How does a protein grip a helical surface where greasy leucines and isoleucines lie among polar and charged side chains? It has to cover the hydrocarbon without leaving polar groups stranded, away from both water and a partner. The surface here belongs to a cyanobacterial anti-anti-sigma regulatory factor, and the binder is a 112-residue nanobody. All complexes described here are models, and the binding outcomes are predictions drawn from them rather than measurements.

Target: MGVNPCILADSQDTHRSREEICMNVVIQPQGNLDLKASAMLQQNIARLAWEKYNRWFIDLGEVTTVSHSGLIALITANQLAKKTGRRLSLCNLKGSVMYLLEITELDRLLDILSDDDEPMGVVDKIVF

Starting nanobody: EVQLVESGGGLVQAGGSLRLSCVASGITNDVFALAWYRQPPGNERDWVATILKALTDYADSVKGRFTVSRDNAKNTLYLQMNSLEPEDTATYYCWDIINFIWGQGTLVTVSS

Backbone model:
Amino acid sequence: MGVNPCILADSQDTHRSREEICMNVVIQPQGNLDLKASAMLQQNIARLAWEKYNRWFIDLGEVTTVSHSGLIALITANQLAKKTGRRLSLCNLKGSVMYLLEITELDRLLDILSDDDEPMGVVDKIVF
Amino acid sequence: EVQLVESGGGLVQAGGSLRLSCVASGITNDVFALAWYRQPPGNERDWVATILKALTDYADSVKGRFTVSRDNAKNTLYLQMNSLEPEDTATYYCWDIINFIWGQGTLVTVSS
């Protein structure tokens, strides 16, 4: 489907439903994605599957290292998004994290935004 | 469609060794993300080990005794289990993290 239909929904079709507006959520771990932070990420992502957010972002800007558990959590979040009809993207990756995703080839699975792409229409932000 | 078939389980004396196999078929070639879990009799499934490409990790209870490895040519995941203890008695399952697919399980019984 086309890109970002939510931005133009009210101006281009005569629909008055607010449910056509994109519901974005940004999840931002604070610090390394270790065993504990990974469990918290999985818990929050599982909760989001029952909410109306249709566009999920994980902001890794405060993450320097990702444990094995962290990689699993990212994979699981991505697959749950796909299975429930949502899109998940990672953003603000530091070089160390980007390198880790490349050597594990998870960069082929995960949607990683470039520096010029920023979340739009952010409705809620989960920090932990 | 992804299918996982475990094999290699059986009865072994404490201190012994077994090697389990998980043969994967279907669409798993781009990213290899598999795990071993085990379910002791009457209990929930517990994580044992995970392999992501070349990266491996293990539950504390099996570190140093179990080794996970992969044969890419055969699309097979192995679990080498050494120094087995009666507490290792369980049905062992292969899990495809990407596709959310379980295998049928293979029973390991460790006798005293």

Numbering runs sequentially along each chain, not by an antibody scheme. At the start, the binder's CDR2 lies against target H68, L71, I72, I75, T104 and E105, while its CDR3 meets target I72, I75, Q79, L80, K83 and L109. Each mutant is made from the running best and compared with it.

What does T28→G/F100→Q, in CDR1 and CDR3, do to the starting nanobody?

Result: The pair is expected to enhance affinity, and this mutant becomes the running best. Position 28 has no steady contact before or after. F100 lay against target Q79, L80 and K83, whereas Q100 only grazes target T76 and K83. Elsewhere, binder W47 gains target H68 and binder L52 gains target T104, while binder T50 and I98 lose some packing. Glutamine may suit this partly polar edge, but neither substitution is tested alone.

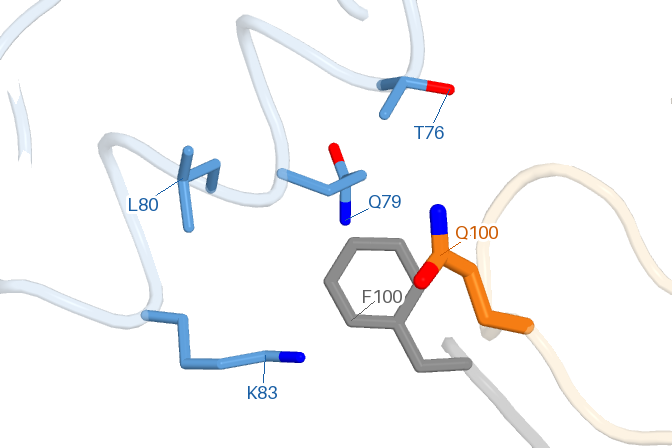
F100→Q beside target T76, Q79, L80 and K83, with the old side chain gray, the new one orange and the target's residues blue. Each close-up shows one of several predicted models, with close polar atoms joined by dashes; only those that persist from model to model count as bonds in the text.

How about V31→S/L55→H, in CDR1 and CDR2?

Result: This mutant is computed to be unfavorable. V31 brushed target T104, E105, L106 and R108, and serine makes no steady contact. H55 meets target T104 just as leucine did. Both substitutions trade hydrocarbon for polarity without gaining a hydrogen bond, which may be the cost.

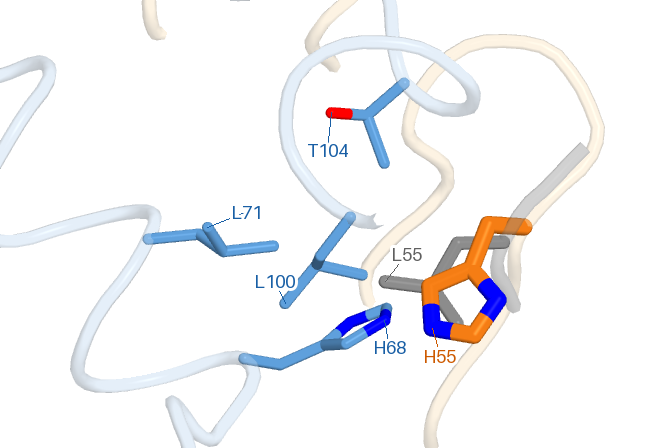
L55→H with target H68, L71, L100 and T104.

What happens with A33→Y, in CDR1?

Result: Tyrosine is expected to enhance affinity greatly, and it joins the running best. Alanine had no steady contact. Y33 rests against target L106 and hydrogen-bonds to the backbone of target T104. Since this is the only substitution, the credit belongs here, probably because the ring covers a hydrophobic side chain while the hydroxyl finds a polar partner.

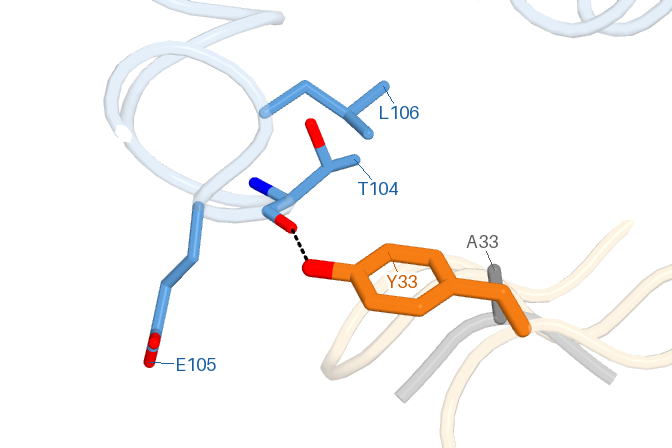
A33→Y with target T104, E105 and L106.

Where does I98→Q/Q100→H, both in CDR3, leave us?

Result: We can expect reduced affinity. Q98 touches target L109, but the backbone hydrogen bond from position 98 to target Q79 is gone. Position 100, which rests on target T76 in the running best's model, now only skims target Q79. Binder Y33 gains target I75, apparently too little to compensate.

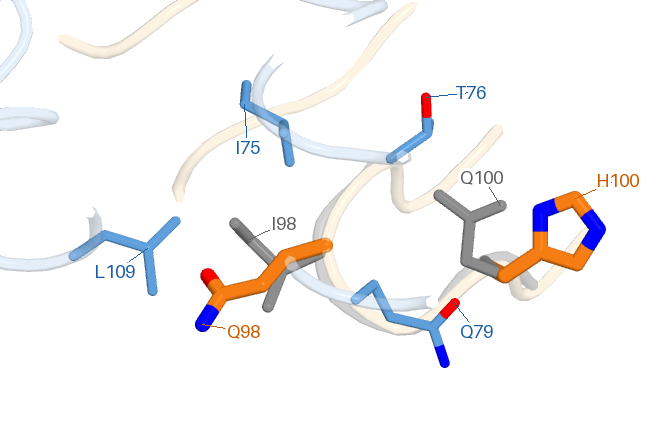
I98→Q/Q100→H with target I75, T76, Q79 and L109.

What follows from L52→H/L55→T in CDR2?

Result: The pair is computed to be strongly unfavorable, and the model cannot place the mutant reliably. Binder L52 had covered target L71 and T104, and binder L55 also met T104. Polar replacements plausibly weaken that cover, though there are no trustworthy new contacts to examine.

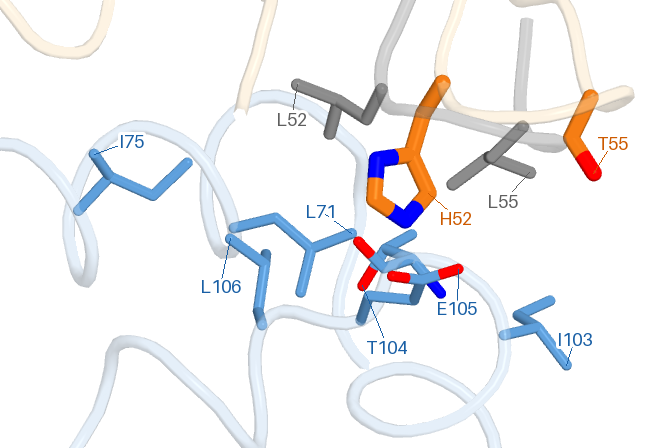
L52→H/L55→T laid onto the earlier design's pose, with target L71, I75, T104 and L106.

What about N29→A/T56→I/I98→V, one in each CDR?

Result: Enhanced affinity is expected, and all three pass into the running best. Positions 29 and 56 make no steady target contact in either form. V98, hydrophobic and β-branched like isoleucine, keeps the backbone hydrogen bond to target Q79. The contacts do not explain the gain.

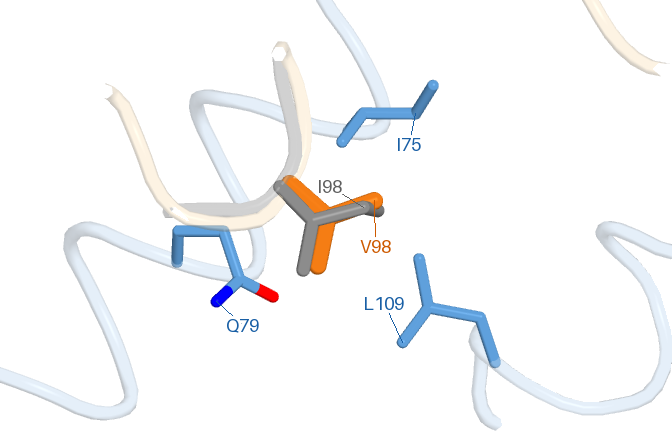
I98→V with target I75, Q79 and L109.

How does Y33→R fare in CDR1?

Result: Arginine is expected to reduce affinity sharply. Tyrosine lay against target T104 and L106 and bonded to the T104 backbone. R33 loses that bond and only grazes target T104, E105 and L106, forming no salt bridge with the glutamate. A flexible, charged chain seems a poor stand-in for the ring.

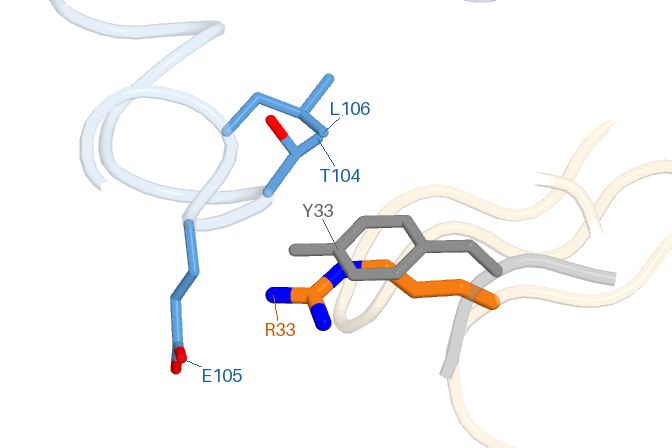
Y33→R with target T104, E105 and L106.

And if we combine Y33→W/L52→N/Q100→R, across all three CDRs?

Result: The combination is computed to be highly unfavorable, with no dependable binding arrangement. Tryptophan lacks tyrosine's hydroxyl, and asparagine puts an amide where leucine met target L71. Arginine replaces Q100, which in the current model hydrogen-bonds to target K83, and could bring like charges together. Any of these might contribute.

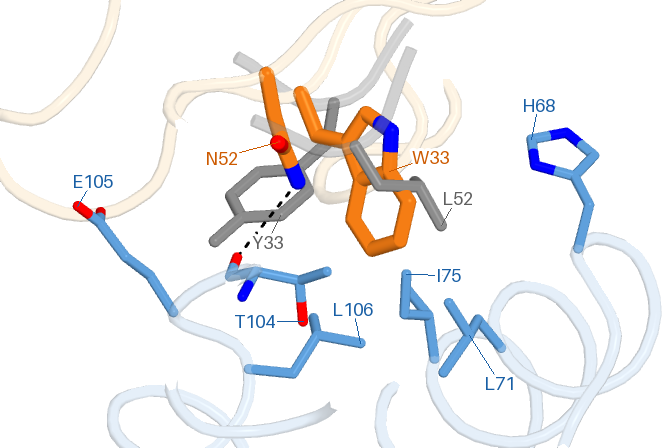
Y33→W/L52→N with target L71, I75, T104 and L106.

What comes of Y33→S/L55→P/W95→M, again one per CDR?

Result: A large reduction in affinity is expected, and the mutant's placement is uncertain. Serine has a hydroxyl but probably cannot reach the target T104 backbone. Proline constrains the loop where L55 met that threonine, and methionine removes the broad ring that W95 sets against target I72. Their effects cannot be separated.

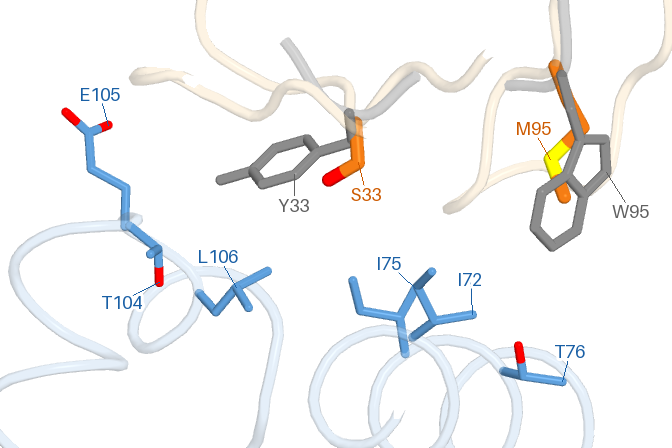
Y33→S/W95→M with target I72, I75, T104 and L106.

What do we get from Y33→F/I97→V/V98→T, in CDR1 and CDR3?

Result: These are computed to be very unfavorable. F33 still touches target L106 but loses target T104, hydrogen bond included. V97 keeps target I75 but no longer reaches I72. T98 loses the backbone bond to target Q79, a residue that binder Q100 now leans on. Each substitution looks conservative, yet each removes an interaction.

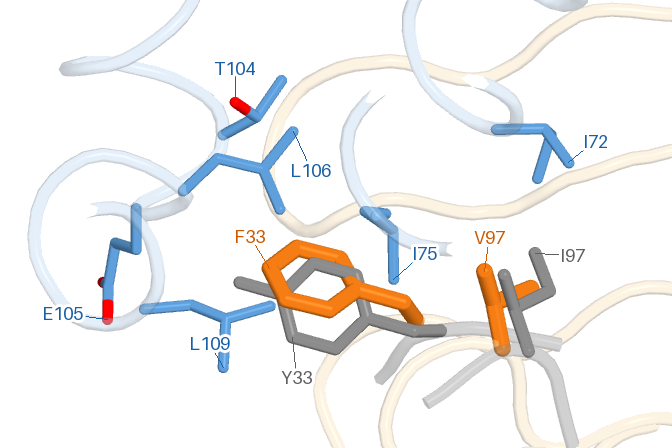
Y33→F/I97→V with target I72, I75, T104 and L106.

How does K53→L/A54→V/V98→P, in CDR2 and CDR3, compare?

Result: This mutant is expected to reduce affinity greatly. L53 stays against target T104 and E105 but cannot form lysine's salt bridge to E105. P98, which has no backbone NH, touches target I75 and L109 but loses the bond to Q79. Binder V54 settles against target I103 and binder Q100 against target Q79, while binder L52 leaves target T104. The added packing apparently cannot repay these losses.

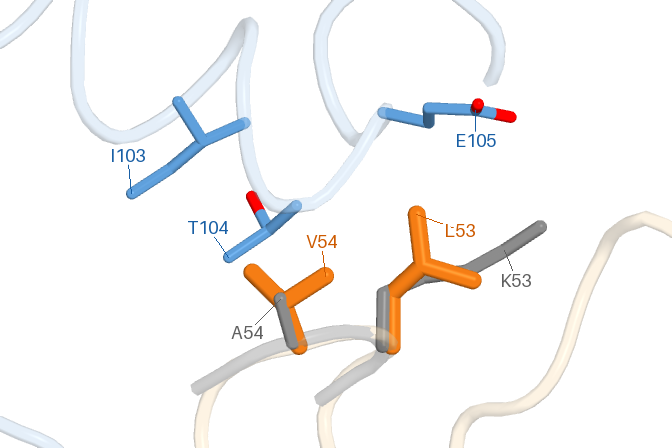
K53→L/A54→V with target I103, T104 and E105.

What is the effect of Y33→S/K53→T/I97→G, spanning the three CDRs?

Result: It is computed to be strongly unfavorable, and no reliable complex emerges. The binder gives up the ring on target L106, the charge paired with target E105 and the side chain covering target I72 and I75. Losing all three together plausibly leaves too little to hold it in place.

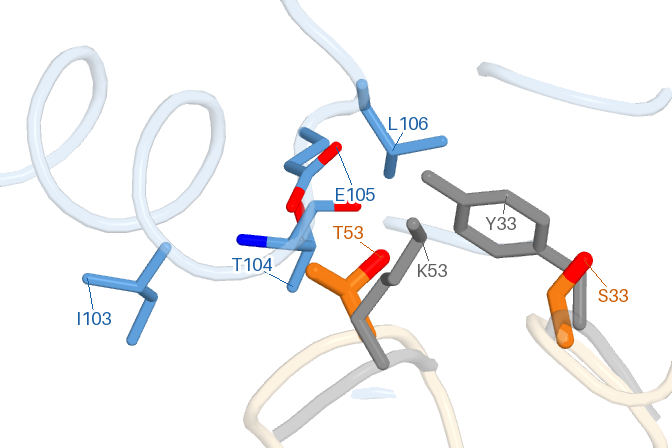
Y33→S/K53→T laid onto the earlier design's pose, with target T104, E105 and L106.

What if we make Y33→R/L55→I, in CDR1 and CDR2?

Result: Affinity is expected to fall steeply. This time R33 does hydrogen-bond to the target T104 backbone, but it lacks tyrosine's packing against T104 and L106. Binder I55 adds target L100 and binder V98 adds target L109, while binder L52 loses target T104. The hydrogen bond alone seems insufficient, although the second substitution clouds the comparison.

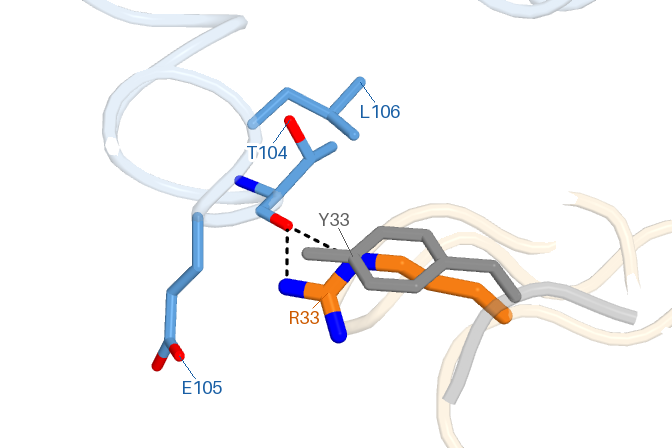
Y33→R with target T104, E105 and L106.

What does L52→I do in CDR2?

Result: The isomer is computed to be unfavorable. Isoleucine meets the same target residues, L71 and T104, and binder L55 even gains target L100. The contacts do not account for the loss; branching closer to the backbone may simply fit less well.

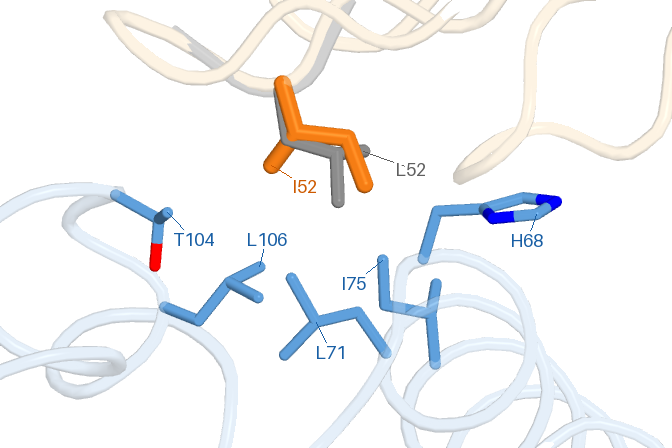
L52→I with target H68, L71, I75, T104 and L106.

How do Y33→F/T50→S/L52→E, in CDR1 and CDR2, behave together?

Result: They are expected to reduce affinity markedly, and the model finds no convincing placement. The mutant drops the hydroxyl that bonded to target T104, trims the threonine that touched target I72, and puts a charge where leucine met target L71. Burying a carboxylate there would likely be costly, but that effect is not isolated.

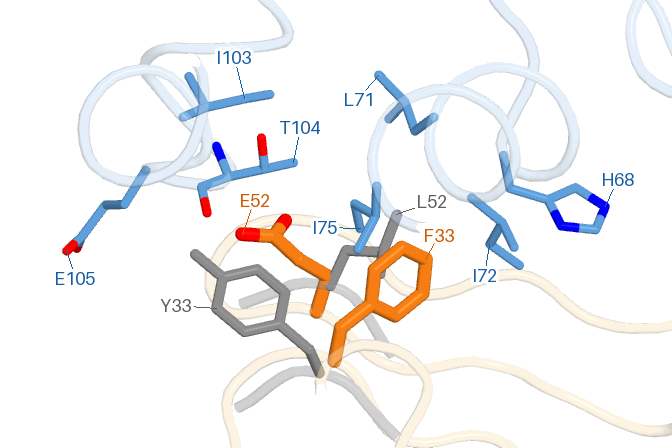
Y33→F/L52→E laid onto the earlier design's pose, with target L71, I72, I75 and T104.

What about T50→E/K53→M, both in CDR2?

Result: The pair is computed to be highly unfavorable. E50 gives up target I72 for packing and a hydrogen bond with target H68. M53 remains against target T104 and E105, but without the salt bridge. The new hydrogen bond apparently does not offset what is lost.

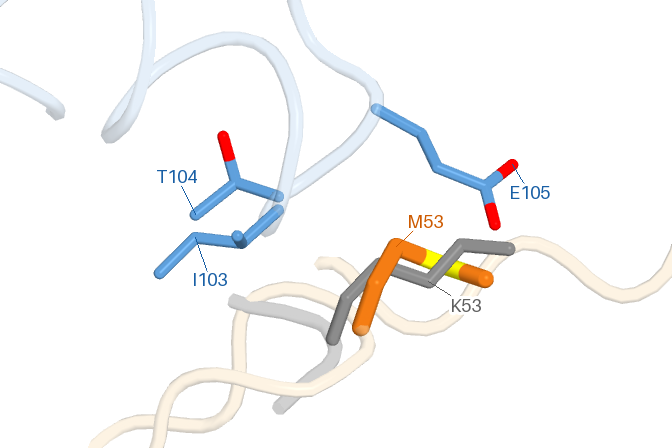
K53→M with target I103, T104 and E105.

The best design overall therefore carries T28→G/N29→A/A33→Y/T56→I/I98→V/F100→Q. It is expected to have much higher affinity than the start, and its interface is modeled with confidence.

Final nanobody: EVQLVESGGGLVQAGGSLRLSCVASGIGADVFYLAWYRQPPGNERDWVATILKALIDYADSVKGRFTVSRDNAKNTLYLQMNSLEPEDTATYYCWDIVNQIWGQGTLVTVSS

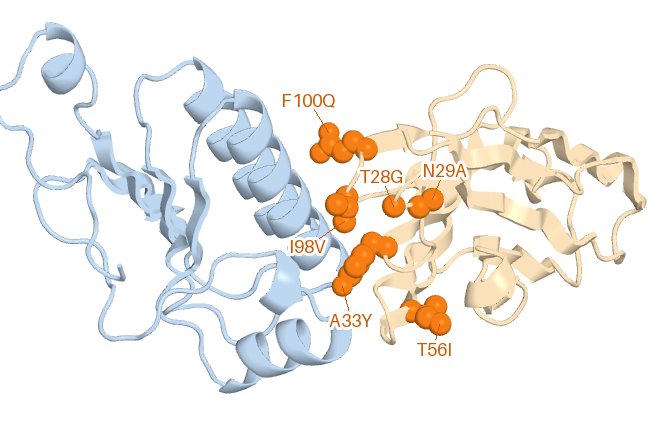
The whole final complex, with the target pale blue, the binder pale orange and the side chains that differ from the start as orange spheres.

So what does this target want? The predictions most clearly favor tyrosine at binder position 33, offering both a ring for target L106 and a hydrogen bond to the target T104 backbone. They also favor leucine at binder position 52, against target L71 and T104, where even isoleucine does less well.

The remaining preferences come from combined substitutions or unchanged contacts and are less certain. Around the target's T104 and E105, the models favor binder L55 for packing and K53 for the salt bridge. Over target I72 they favor binder T50, W95 and I97, the last also covering target I75, with framework W47 against target H68. Binder position 98 suits valine or isoleucine, which preserve the backbone bond to target Q79, and position 100 suits a neutral glutamine that can bond to target K83.

The predictions argue against shrinking these hydrophobic side chains, making them polar or charged, removing the lysine's charge, or trading an established hydrogen bond for extra packing.